# Binding a bacterial DUF433 domain-containing protein

How can a small helical protein cover a surface that is both greasy and charged? This site on a bacterial DUF433 domain-containing protein mixes leucines and valines with arginines and glutamates, so a binder must balance the gain from burying nonpolar surface against the cost of taking water away from charges. Every structure here is modelled, and each effect on binding comes from calculation rather than experiment.

Target sequence: MVLAVEAPPLRQDAKGGLRVGASRVLVELVIRAFKDGATAETIAQRYPTATLTDIYGVIAYYLRHQPEMEAYMRTREHQAQAVLERLEEHQRDTTELRKRLLARQQPVTV

Starting minibinder, 78 residues: MSKKDLSFQEKLAQIEAEVKDAFEEYSKGGPFDEEEFYDIRLGIVAEYGIDDADELRQIMMDLIDLVDPWKEEKKALQ

Each mutant carries one or more swaps in the binder and is compared with the reference, meaning the best design so far.

## Binder helix 3 and the surface it covers

Q: What does phenylalanine in place of Arg57, in helix 3, do to the starting design?

A: Computed binding goes up sharply. The arginine lies against target Gln79 and Ala80, close to the like charge of target Arg76. Phenylalanine packs against all three and reaches target Val83, which binder Met60 now meets too. Relief of repulsion and added nonpolar contact probably both help. This mutant becomes the reference.

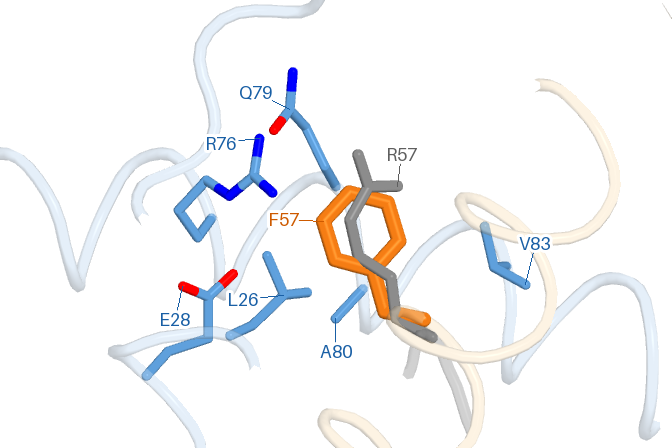
Phenylalanine (orange) in place of Arg57 (gray), with target residues including Arg76, Gln79, Ala80 and Val83 in blue. The close-ups each come from a single predicted structure, whose polar contacts are dashed; the text counts only contacts that most of the models share.

Q: One position along, how does isoleucine in place of Gln58 fare?

A: It is predicted to be strongly deleterious. The glutamine hydrogen-bonds to the backbone of target Arg24 and Leu26 and rests against target Val25, Leu26 and Leu29. The mutant cannot be placed reliably, so its contacts are unknown. A side chain that branches near its backbone may fit poorly beside this target loop.

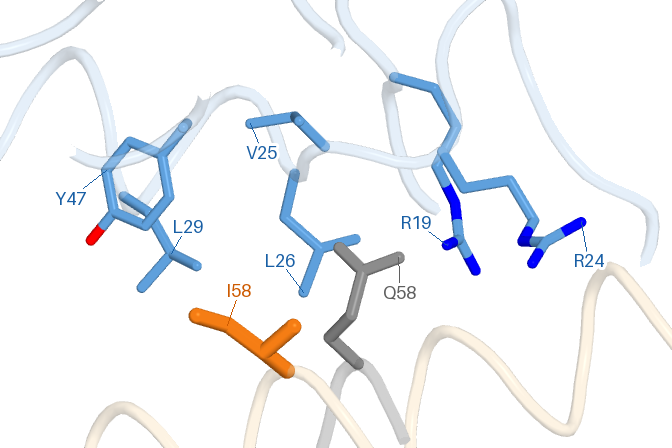
Isoleucine in place of Gln58, with target Arg24, Val25, Leu26 and Leu29.

Q: What about glutamine in place of Ile64, farther down helix 3?

A: The mutant is more likely to bind, by the model. Isoleucine only grazes target Lys15, and glutamine has no lasting partner. Meanwhile, target Arg24 trades a salt bridge with binder Glu16 for one with binder Asp65. A polar side chain may suit this edge position better, though no direct contact explains the gain. Gln64 joins Phe57 in the reference.

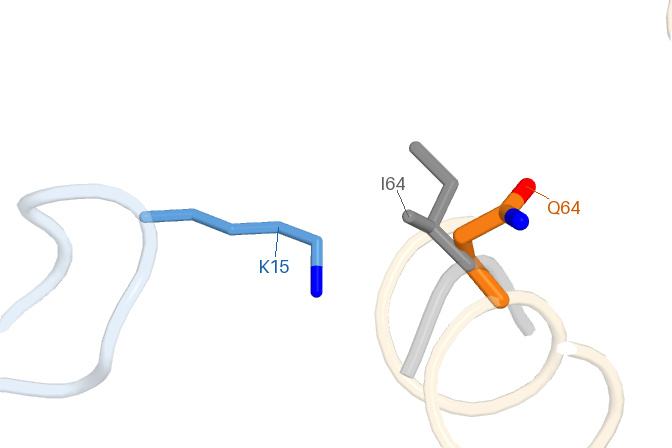
Glutamine in place of Ile64, with target Lys15.

Q: What follows from phenylalanine in place of Leu56, in the same helix?

A: Computed binding goes down steeply. Both side chains contact target Val83, Leu84 and Leu87. With the ring, however, binder Leu42 loses target His90 and binder Ala53 loses target Ala80, although binder Glu55 gains a salt bridge to target Arg46. The extra bulk plausibly pushes its neighbors out of position.

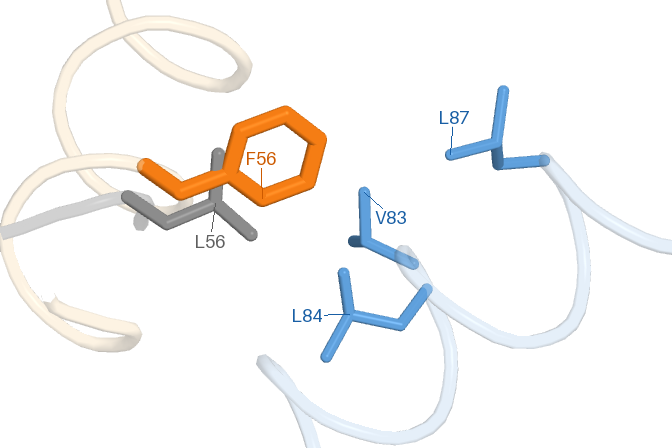
Phenylalanine in place of Leu56, with target Val83, Leu84 and Leu87.

## The target's loops and long helix

Q: What happens with glutamine in place of Leu42, in helix 2, together with lysine in place of Gln58?

A: The pair is predicted to be highly deleterious, and no dependable binding arrangement emerges. In the reference, Leu42 lies along target Arg86, Leu87 and His90, while Gln58 bonds to the target backbone. Lost nonpolar surface or a new positive charge near target arginines could be responsible, but the two swaps cannot be separated here.

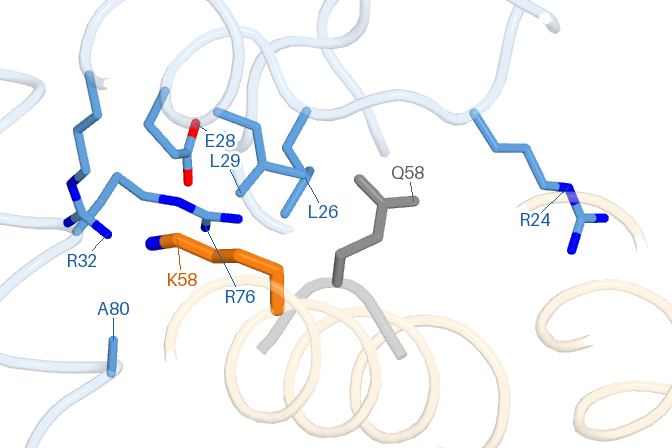
Lysine in place of Gln58, with target Arg24, Leu26, Leu29, Arg32 and Arg76.

Q: How does tyrosine in place of Gln64 compare with the reference?

A: By the model, this mutant is much less likely to bind. Glutamine has no regular contact with the target, whereas tyrosine leans on target Lys15, and binder Asp65 loses its salt bridge to that lysine. The ring may displace an interaction worth more than the one it adds.

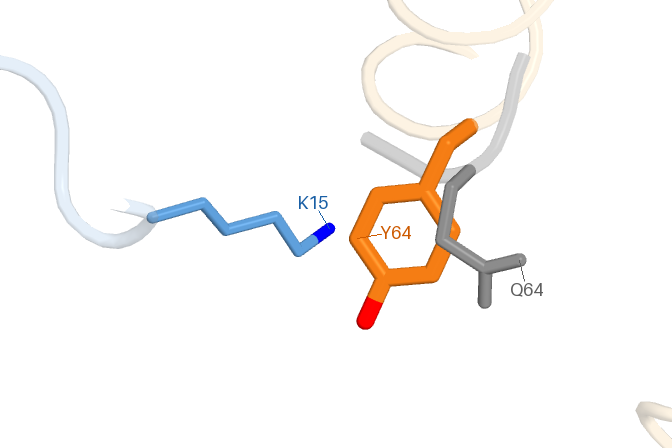
Tyrosine in place of Gln64, with target Lys15.

Q: And tyrosine in place of Asp62, nearby in helix 3?

A: Computed binding drops a long way. The aspartate forms salt bridges with target Arg19 and Arg24, while tyrosine merely rests against the latter. Binder Ala46 gains contact with target Leu87, but binder Leu42, Met60 and Asp65 each lose a partner. The paired arginines appear to favor a compact negative charge.

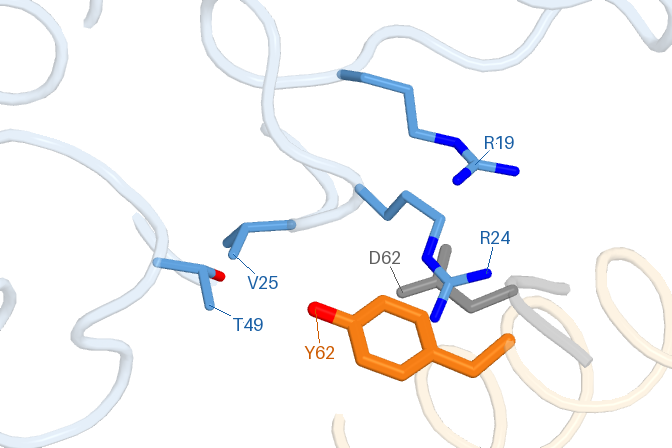
Tyrosine in place of Asp62, with target Arg19, Arg24, Val25 and Thr49.

Q: What comes of isoleucine in place of Phe8, in helix 1, plus tryptophan in place of Asp39, in helix 2?

A: Together they are predicted to be strongly deleterious. Phe8 sits against target Tyr47, a contact isoleucine does not sustain. Tryptophan exchanges the aspartate's salt bridge with target Arg86 for packing against target His90, which binder Leu42 no longer reaches. Binder Asp62 and Asp65 also lose salt bridges to target Arg24 and Lys15, respectively. Either swap could account for the decline.

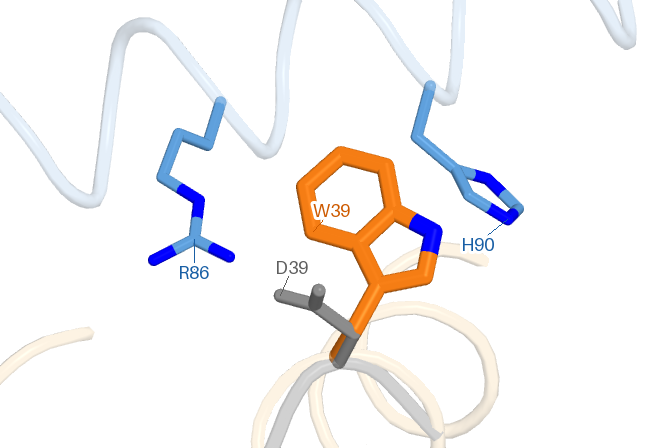
Tryptophan in place of Asp39, with target Arg86 and His90 and the old binder overlaid on the new pose.

Q: What about methionine in place of Leu56 with glutamine in place of Phe57?

A: Modelled binding goes down greatly. Of the leucine's partners, methionine keeps target Leu87 but gives up Val83 and Leu84. Glutamine hydrogen-bonds to target Gln79 and the Ala80 backbone, yet lacks the ring's reach to target Arg76 and Val83. The new polar bonds, and contacts gained elsewhere, seem not to repay the lost packing, though neither swap is tested alone.

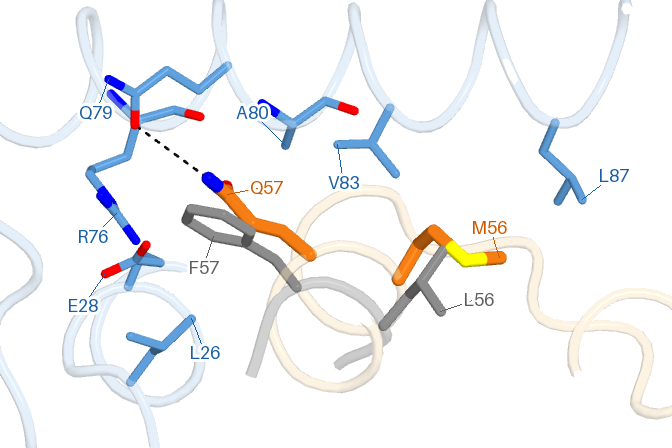
Methionine in place of Leu56 and glutamine in place of Phe57, with target Arg76, Gln79, Ala80, Val83 and Leu87.

## Binder helix 2 beside target Arg86 and His90

Q: What is the effect of asparagine in place of Asp39?

A: The swap is predicted to be neutral. The salt bridge to target Arg86 becomes a hydrogen bond, and target Arg24 switches from binder Asp65 to Glu16. A negative charge at position 39 seems dispensable. The reference stays as it is.

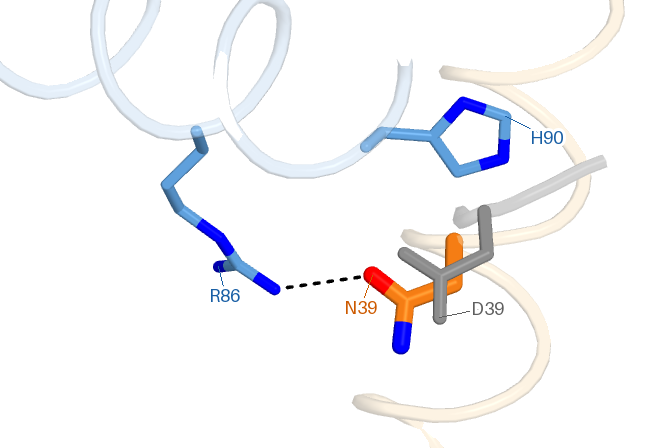
Asparagine in place of Asp39, with target Arg86 and His90.

Q: Next door, how does histidine in place of Tyr38 do?

A: The model makes it far less likely to bind. Both rings lie against target Arg86, and histidine even adds a hydrogen bond to it. Target Arg24 again moves from binder Asp65 to Glu16, but it also does so in the preceding, neutral mutant. The contacts leave this loss unexplained.

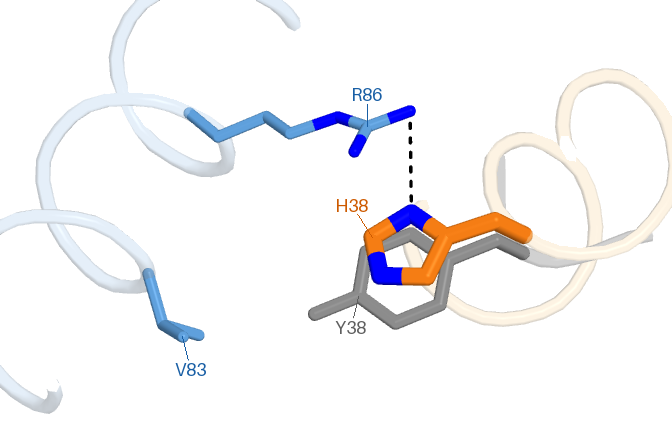
Histidine in place of Tyr38, with target Val83 and Arg86.

Q: What does asparagine in place of Gly43 do?

A: Computed binding holds about level. Glycine just brushes target His90, and asparagine only skims target His90 and Thr94. There seems to be room for a side chain, but this one gains little and is not kept.

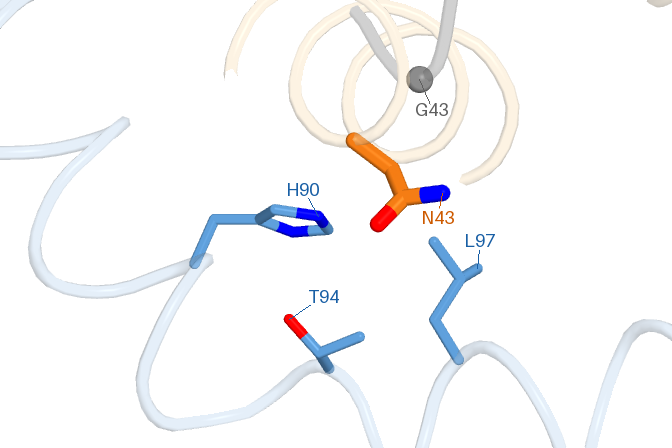
Asparagine in place of Gly43, with target His90, Thr94 and Leu97.

## Around the target's charged side chains

Q: What results from histidine in place of Gly43 combined with leucine in place of Asp54, early in helix 3?

A: The combination is predicted to be beneficial. Histidine settles against target His90, which glycine hardly reaches. Leucine gives up the aspartate's salt bridge to target Arg32 and packs against target Glu28, Arg32 and Glu77, presumably using their hydrocarbon stems. Binder Asp52 takes over the bridge to that arginine. Binder Glu55 also pairs with target Arg46, and the backbone of binder Ala46 bonds to target Gln91, while binder Met60, Asp62 and Asp65 lose contacts. Neither swap can be credited alone, and both enter the reference.

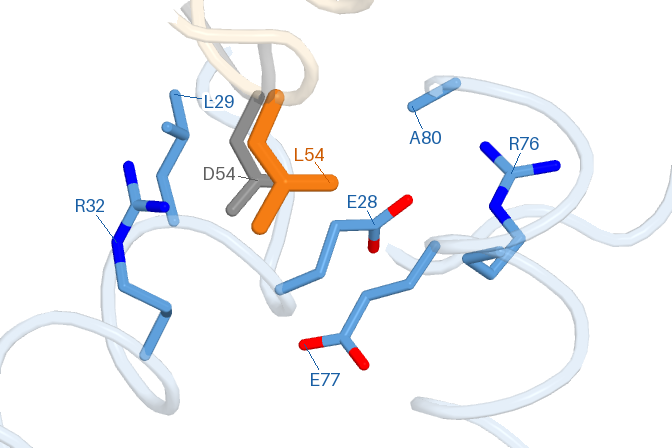
Leucine in place of Asp54, with target Glu28, Leu29, Arg32 and Glu77.

Q: How about glycine in place of His43, along with alanine in place of Gln58?

A: The pair is predicted to be neutral. Glycine nearly loses touch with target His90. Alanine keeps contact with target Leu26 but cannot make the glutamine's hydrogen bonds. Elsewhere, binder Met61 and Asp65 engage target Lys15 as a few other contacts lapse. Unless the swaps offset each other, neither the histidine nor those bonds are essential, which suggests that poor fit underlies the earlier isoleucine result at position 58. The reference keeps His43 and Gln58.

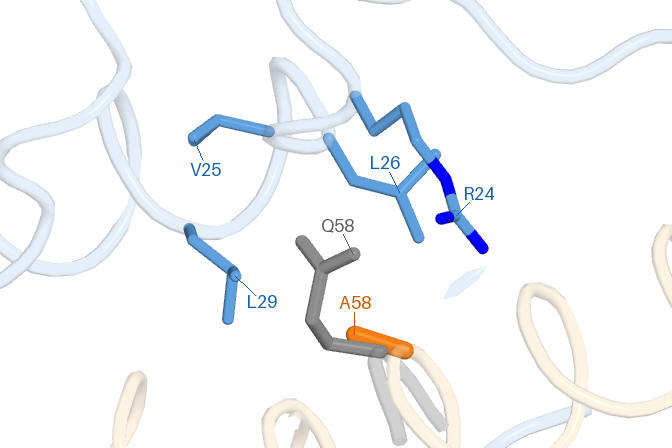
Alanine in place of Gln58, with target Arg24, Val25, Leu26 and Leu29.

Q: What happens with arginine in place of Asp52, in the loop before helix 3?

A: Computed binding falls sharply. The aspartate forms a salt bridge with target Arg32, whereas the mutant's position on the target is too uncertain to assign contacts. Turning that attraction into repulsion is a likely cause.

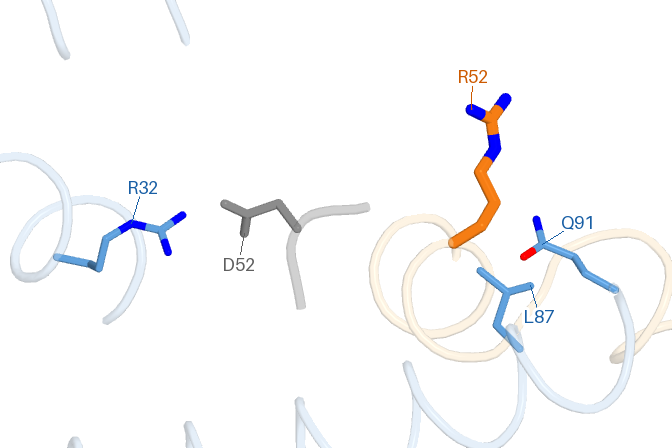
Arginine in place of Asp52, with the mutant overlaid on the reference pose beside target Arg32, Leu87 and Gln91.

Q: How does lysine in place of Asp39 turn out?

A: By the model, the mutant is about as likely to bind as the reference. Aspartate makes a salt bridge to target Arg86 and a hydrogen bond to target His90, while lysine scarcely meets either. Contacts regained by binder Met60, Asp62 and Asp65 may compensate. The swap is not carried forward.

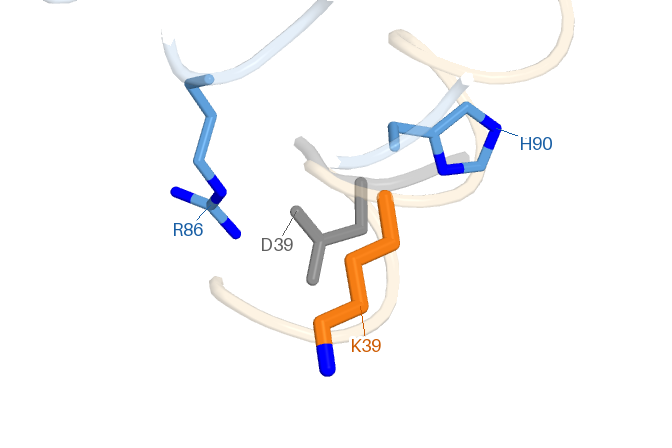
Lysine in place of Asp39, with target Arg86 and His90.

Q: What does lysine in place of Glu16, in helix 1, do?

A: Computed binding is essentially unchanged. The glutamate's salt bridge to target Arg24 disappears, and lysine finds no stable partner. Binder Gln9 gains a hydrogen bond to the backbone of target Arg46, while binder Ala46 and Asp62 lose contacts. The Glu16 bridge comes and goes among mutants, so it probably contributes little. The reference stands.

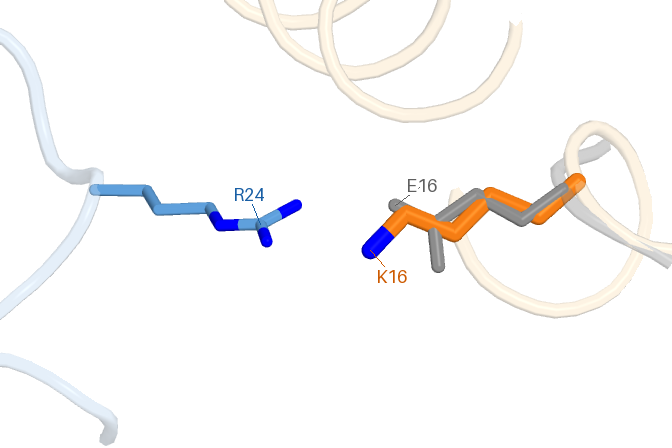
Lysine in place of Glu16, with target Arg24.

## The whole interface

The best design carries histidine in place of Gly43, leucine in place of Asp54, phenylalanine in place of Arg57 and glutamine in place of Ile64. By the model, it is far more likely to bind than the start, and its interface is predicted with confidence.

Its sequence: MSKKDLSFQEKLAQIEAEVKDAFEEYSKGGPFDEEEFYDIRLHIVAEYGIDDALELFQIMMDLQDLVDPWKEEKKALQ

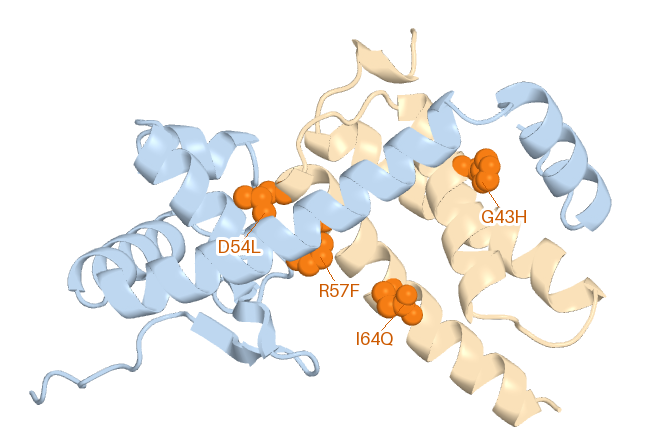
The final complex, with the target in pale blue, the binder in pale orange and side chains that differ from the start as orange spheres.

The predictions favor a nonpolar center on binder helix 3, with phenylalanine at 57 beside target Arg76 and Val83, and leucine at 56 against target Val83, Leu84 and Leu87. On helix 2, they prefer tyrosine to histidine at 38. Binder Leu54 and His43 are favored as a pair. Binder Phe8 and Leu42 seem worth keeping, though each is changed only alongside another swap.

Around that center, the predictions favor aspartates at binder positions 52, facing target Arg32, and 62, facing target Arg19 and Arg24. Glutamine suits binder positions 64 and 58, with alanine apparently tolerated at 58. Binder positions 16 and 39 each accept a charge reversal, so a modelled salt bridge need not be an important one. The choices to avoid in the binder are arginine at 52 or 57, isoleucine at 58, and large rings at 56, 62 or 64.